Changing a minibinder against an inorganic diphosphatase, one residue at a time

The target is an inorganic diphosphatase from unclassified Bacteroidota, possibly one domain of the protein: MAAFSLLVLADVAADHFPWTRWERLIEVRGVEIDRAAGMAHPDFPEIIYPLDYGFVPGTCARADDEPVDCFCGSCGALGLVGLIATCDHRREQRELNLLYGTTPAEAYCAHGFLGFAPRLLESALALRQPMPALWQQARAAQ

The starting design is a helical minibinder of 65 residues: MTLDEIIEMLEKLKEKSENKELVQEHIDLAKKAKELSEKGELPKEVEEKVRAIELVSRYELAIYN

In silico complex, binder last:
Amino acid sequence: MAAFSLLVLADVAADHFPWTRWERLIEVRGVEIDRAAGMAHPDFPEIIYPLDYGFVPGTCARADDEPVDCFCGSCGALGLVGLIATCDHRREQRELNLLYGTTPAEAYCAHGFLGFAPRLLESALALRQPMPALWQQARAAQ
Amino acid sequence: MTLDEIIEMLEKLKEKSENKELVQEHIDLAKKAKELSEKGELPKEVEEKVRAIELVSRYELAIYN
Repeated sequence: MAAFSLLVLADVAADHFPWTRWERLIEVRGVEIDRAAGMAHPDFPEIIYPLDYGFVPGTCARADDEPVDCFCGSCGALGLVGLIATCDHRREQRELNLLYGTTPAEAYCAHGFLGFAPRLLESALALRQPMPALWQQARAAQ
Repeated sequence: MTLDEIIEMLEKLKEKSENKELVQEHIDLAKKAKELSEKGELPKEVEEKVRAIELVSRYELAIYN
């Protein structure tokens, strides 16, 4: 079975992902971190998590009923800034990984991290607002 | 998910969603995809869009759990 385009997925997500409702949900439930920044990937020890990574408790959106995953950045004031759509070519699974409190640099790092295994994963970045707007928000928060 | 299952999920989402018009557009597209699939004529572009809609819609439904 062929993978569908991550660009199509990212485009659909950018246009109609429920950003405000998900942001509120994250703020109410928190993110349970299960991979701290600096921790090695369990299957590829040369790959290091660039940010805290975890899940939003009590959410169930994946086909296997696993909770929604989220990277947490250094600037919580930014809120939910985007997501990274991933495609696991071998499992033919697509997922959305949320970006909460991530500066532009952190969002690029998370995107690069999830795409580190072009042998296994593809990824596409979808932003709630264009990158120049995120840069302005991040500067203002400093 | 099958196209029938996707349509059923989108009907549930329409009941809860604040953007019912958009969800209805997605329902209409999924129903068209089902018709084309039954004829063996489903274009890849349409299938990809319906699959993307399926995934994003599951994340919207997750809010209401």

The site on the target combines nonpolar residues, including Phe4, Leu9, Val12, Phe17, Pro18, Trp22 and Leu96, with polar ones such as His16, Arg21 and Arg94. The binder lays its third helix across this surface, while its second helix meets target His16. All structures and binding effects here are model predictions, not experimental findings. Each step makes one change in the binder and is compared with the parent sequence, the best design up to that point.

Step 1, p.Glu8Lys, leaves predicted binding about the same. Position 8 lies in the binder's first helix, where neither side chain keeps a steady contact with the target, so the reversed charge probably has little to act on. The parent sequence stays.

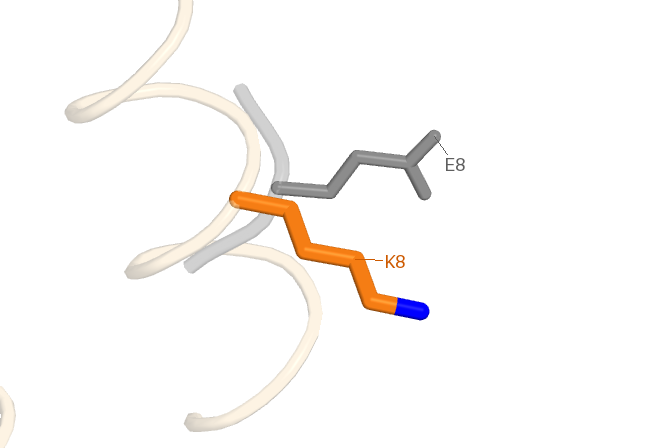
p.Glu8Lys, with the old side chain gray and the new one orange; target residues are blue in close-ups, but none is near enough to appear here. Throughout, dashed lines are the polar contacts of just the one model drawn; a bond that most other predictions lack is treated as absent in the text.

Step 2, p.Tyr59Met, gives a predicted loss and is dropped. In the third helix, binder Tyr59 lies against target Phe17, Ala61, Val68 and Leu96, and hydrogen bonds to the Leu96 backbone. Methionine keeps much of the packing and a bond from its own backbone to target Trp22, but gives up Ala61 and the bond to Leu96. Nonpolar bulk alone seems an incomplete substitute for a ring bearing a hydroxyl.

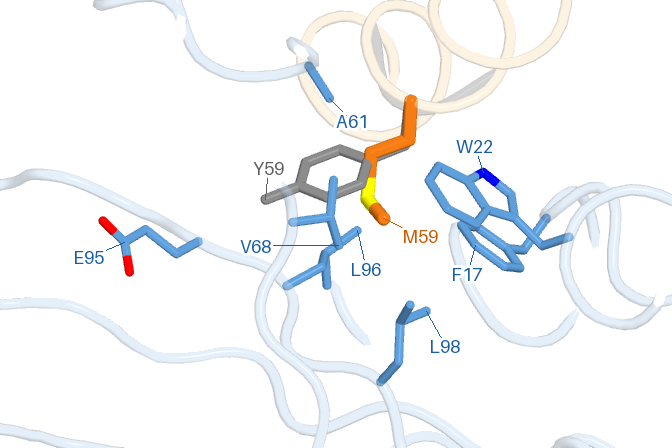
p.Tyr59Met among target Phe17, Trp22, Ala61, Val68 and Leu96.

In step 3, p.His26Arg is predicted to stabilize the complex. The histidine in the binder's second helix only rests against target His16. Arginine keeps that contact and hydrogen bonds to both the side chain and the backbone of His16, and its reach and multiple donors plausibly explain the gain. Elsewhere, binder Glu18 adds a salt bridge to target Arg24 alongside its existing one to Arg21, while binder Tyr59 exchanges target Phe17 for Glu95. This design becomes the parent sequence.

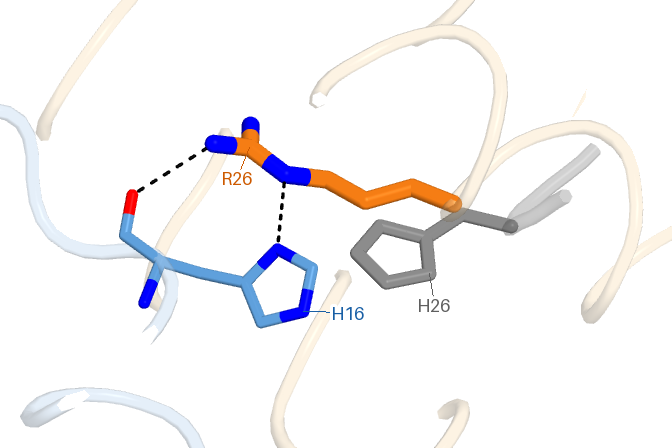
p.His26Arg beside target His16.

Step 4 tries p.Tyr59Met in the new parent sequence, with a large predicted loss. This time position 59 loses its hydrogen bonds to both target Leu96 and Trp22. Binder Arg26 also loses its bond to the target His16 side chain, and binder Glu18 its bridge to target Arg21, suggesting that the tyrosine helps seat the whole binder. Tyr59 is retained.

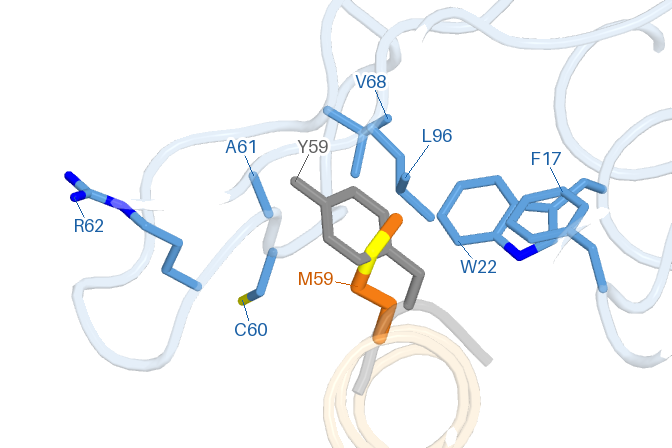
p.Tyr59Met with target Trp22, Ala61, Val68 and Leu96.

Step 5, p.Leu22Phe, is predicted to destabilize the complex strongly and is discarded. Binder Leu22, a helical turn from Arg26, also leans on target His16, whereas phenylalanine finds no lasting contact. The bond from Arg26 to the His16 backbone disappears, as does the bridge from binder Glu18 to target Arg24. The larger, rigid ring may fit poorly here.

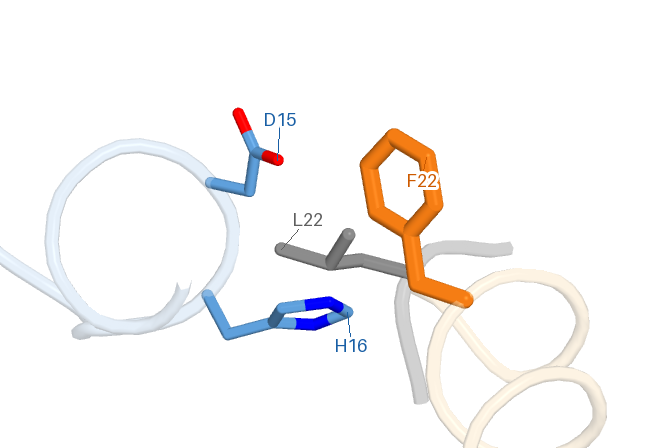
p.Leu22Phe near target Asp15 and His16.

A large predicted loss follows p.Glu60Tyr in step 6. Binder Glu60, in the third helix, touches target Pro18. Tyrosine keeps that contact, reaches target His16 and bonds to its backbone. However, binder Leu22 shifts from His16 to target Asp15, and binder Glu18 loses both salt bridges. The new contacts appear to cost more than they bring, and Glu60 stays.

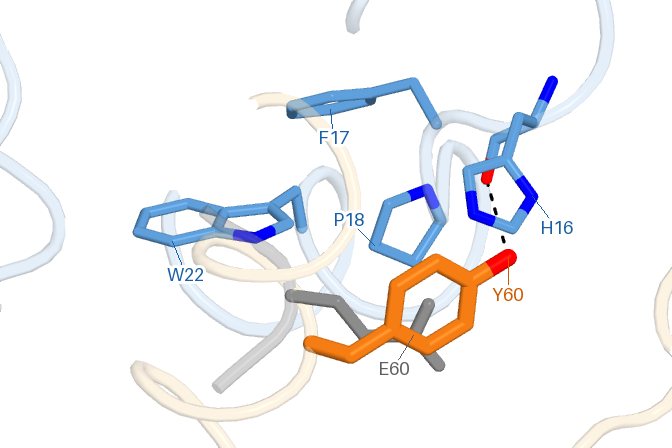
p.Glu60Tyr alongside target His16, Phe17, Pro18 and Trp22.

Step 7, p.Asn65Ala, is neutral for predicted binding. The binder's C-terminal asparagine hydrogen bonds to the backbone of target Cys60, while alanine only grazes target Gly58 and Cys60. A bond at a chain end, where water can readily substitute, may be worth little. The change is not kept.

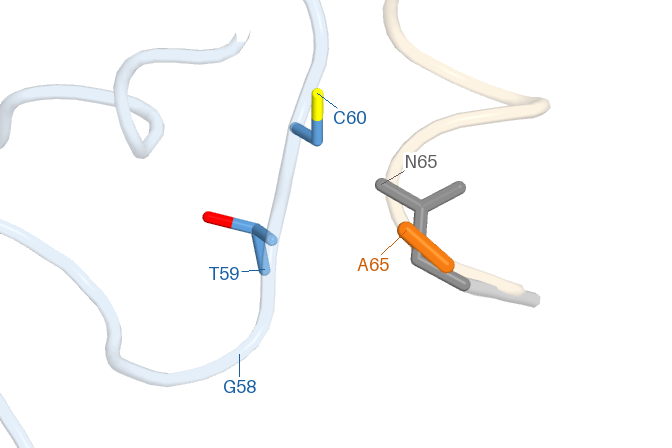
p.Asn65Ala next to target Gly58, Thr59 and Cys60.

With p.Leu55Met in step 8, predicted binding holds level. Binder Leu55, in the third helix, sits against target Leu9, Arg94 and Leu96. Methionine preserves all three contacts and adds target Glu95. The spot seems to accept either of these similarly sized nonpolar side chains, and the parent sequence keeps leucine.

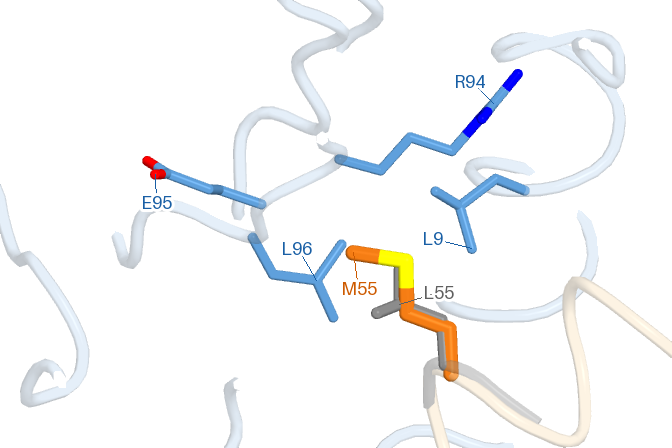
p.Leu55Met against target Leu9, Arg94, Glu95 and Leu96.

Step 9, p.Glu60Lys, brings a large predicted loss and is set aside. Like tyrosine, lysine extends beyond target Pro18 to His16, and binder Leu22 again moves off His16. Binder Arg26 loses its bond to the His16 backbone, and binder Glu18 its bridge to target Arg24. Both replacements remove a negative charge and encroach on His16, so either effect could be responsible.

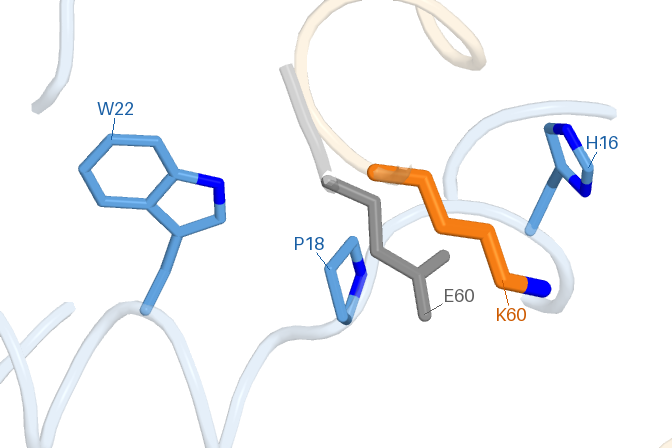
p.Glu60Lys with target His16, Pro18 and Trp22.

In step 10, p.Glu25Pro is predicted to destabilize the complex greatly. Binder Glu25 only brushes target His16, and proline has no stable contact. Proline lacks the backbone NH that a helix needs, however, so it probably distorts the second helix. Consistent with this, binder Leu22 loses its contact with His16 and binder Arg26 its bond to the His16 backbone. The change is rejected.

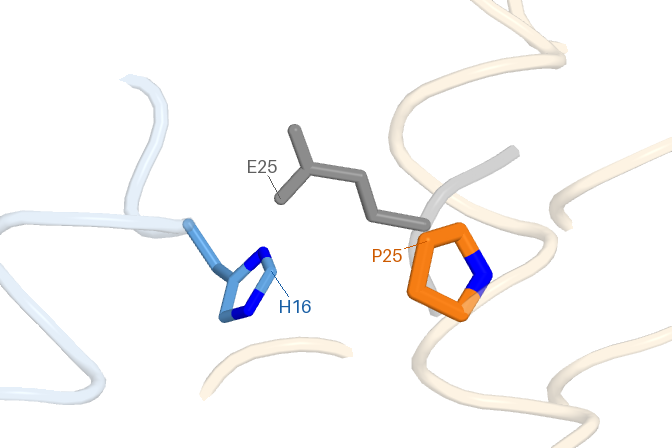
p.Glu25Pro near target His16.

Step 11, p.Ile63Ala, yields a predicted gain. Near the end of the binder's third helix, isoleucine contacts target Pro18, Arg21, Trp22 and Leu25. Alanine packs only against Trp22, but its backbone now hydrogen bonds to Arg21, and binder Tyr59 regains target Phe17. The smaller side chain may let the helix settle more closely, and alanine also suits a helix better than branched isoleucine does. The new parent sequence carries both Arg26 and Ala63.

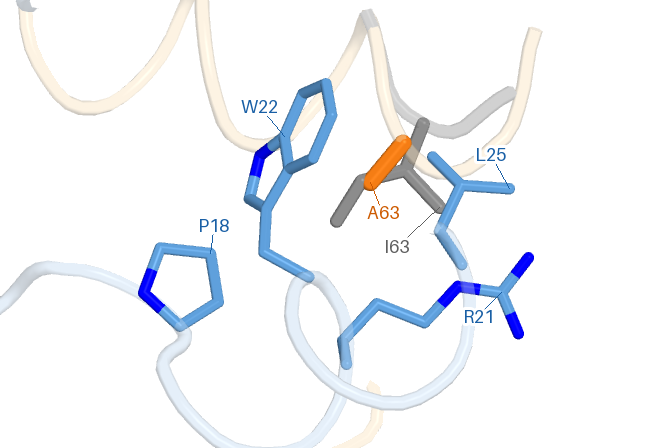
p.Ile63Ala among target Pro18, Arg21, Trp22 and Leu25.

For p.Tyr59Asn, step 12, the predicted loss is large. Asparagine retains the backbone bond to target Trp22 and some contact with target Leu96, but loses Phe17, Ala61, Val68, Glu95 and the bond to the Leu96 backbone. A short polar side chain apparently neither fills this pocket nor reaches the tyrosine's bonding partner. Tyr59 remains.

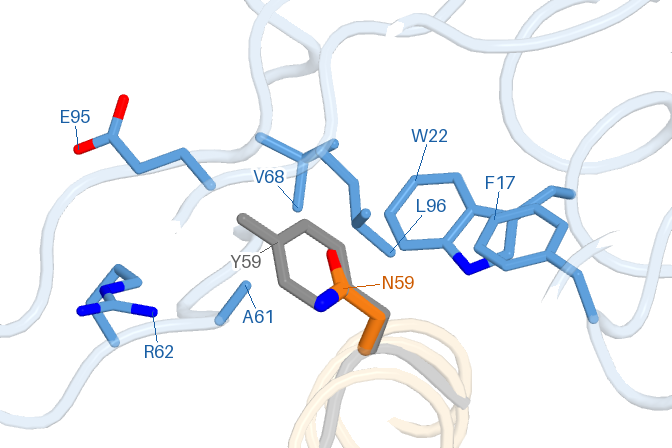
p.Tyr59Asn surrounded by target Phe17, Trp22, Ala61, Val68 and Leu96.

Step 13, p.Arg51Trp, makes no appreciable difference to predicted binding. Binder Arg51, early in the third helix, contacts target Met1 and Phe4, while tryptophan contacts only Phe4. This edge of the site seems indifferent to trading a charge for an aromatic ring, and the parent sequence is unchanged.

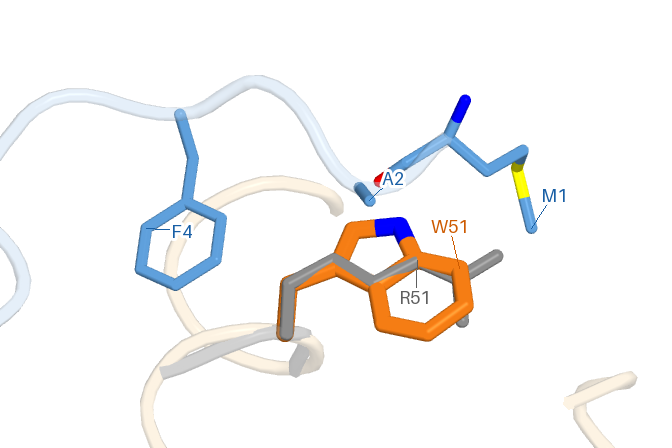
p.Arg51Trp beside target Met1, Ala2 and Phe4.

Step 14, p.Ala62Trp, is predicted to destabilize the complex. Binder Ala62, late in the third helix, touches only target Ala61. Tryptophan adds target Trp22, Thr59 and Cys60, yet binder Glu18 loses its bridge to target Arg24. The bulky ring may nudge the binder out of position, although the contacts do not establish the cause. Ala62 is kept.

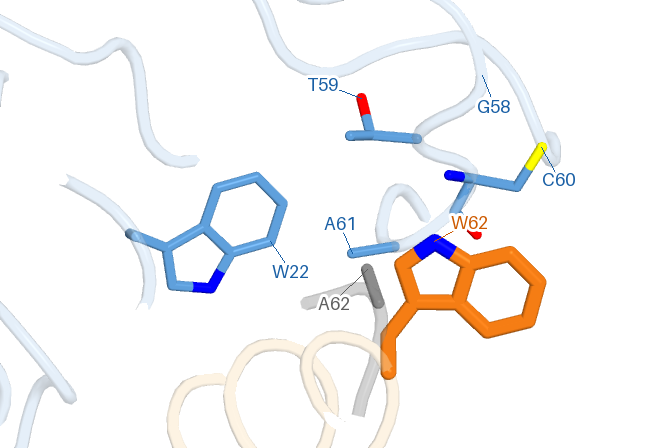
p.Ala62Trp against target Trp22, Thr59, Cys60 and Ala61.

Step 15, p.Ala63Gln, produces a large predicted loss and is not adopted. Glutamine contacts target Arg21, Trp22 and Leu25, much as isoleucine did, and the backbone bond to Arg21 is gone. Further along the helix, binder Glu48 and Arg51 both lose target Phe4, suggesting that the helix shifts. Together, the three residues tested at position 63 point to a preference for small size.

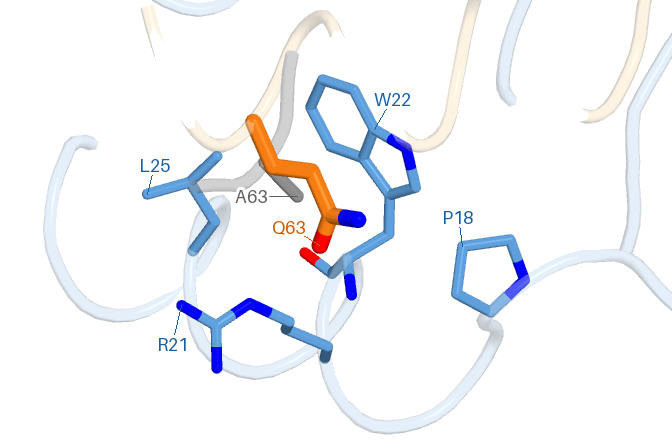
p.Ala63Gln with target Pro18, Arg21, Trp22 and Leu25.

In step 16, p.Tyr64Arg results in a predicted loss. Binder Tyr64, at the end of the third helix, lies against target Arg21. Arginine keeps the contact but brings two positive charges together, and the bridge from binder Glu18 to target Arg24 breaks. Repulsion is a likely explanation, and the parent sequence stays.

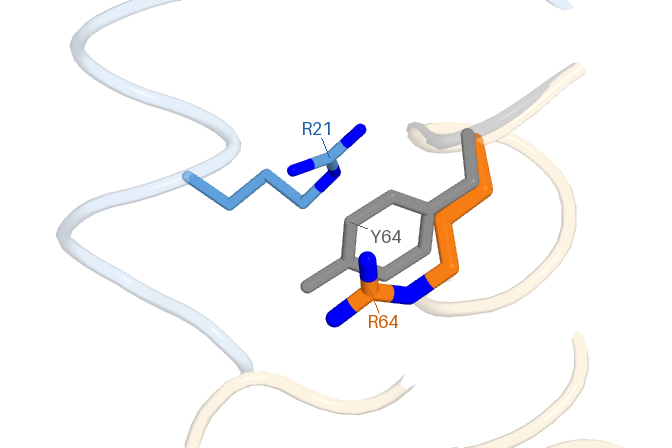
p.Tyr64Arg next to target Arg21.

The best design overall is the one from step 11. It carries p.His26Arg and p.Ile63Ala, shows a large predicted gain over the start, and has a confidently modelled interface.

Its sequence is: MTLDEIIEMLEKLKEKSENKELVQERIDLAKKAKELSEKGELPKEVEEKVRAIELVSRYELAAYN

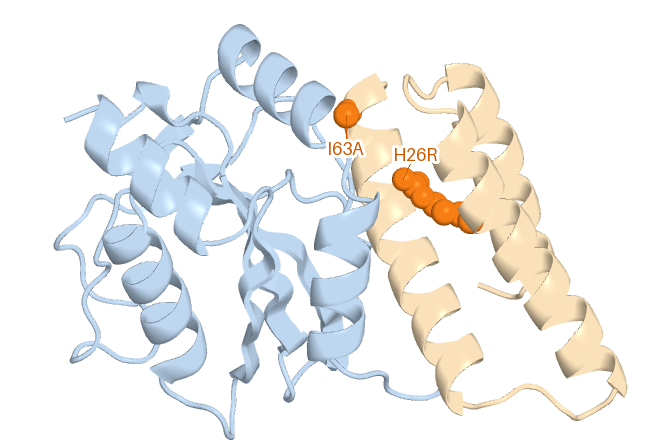
The final complex, with the target pale blue, the binder pale orange and the side chains from p.His26Arg and p.Ile63Ala as orange spheres.

Against this target, the predictions favor a helix anchored by tyrosine at binder position 59, whose ring fills a largely nonpolar pocket and whose hydroxyl can reach the target Leu96 backbone. Binder Ala52, Val56 and either leucine or methionine at 55 continue the nonpolar face, though only 55 was varied. Around target His16, the favored arrangement is leucine at binder position 22, a long hydrogen bond donor such as arginine at 26, and glutamate at 60. Binder positions 62 and 63 do best with alanine. Target Arg21 and Arg24 are met by acidic binder Glu18, whose bridge to Arg24 vanishes in many of the predicted losses. Binder positions 8, 51 and 65 tolerate the changes tried.

The predictions argue against replacing binder Tyr59, adding bulk at 22, 62 or 63, putting tyrosine or lysine at 60, introducing proline into the second helix, or placing a positive charge at 64 beside target Arg21. They favor side chains that fit without displacing their neighbors over those that simply touch more of the target.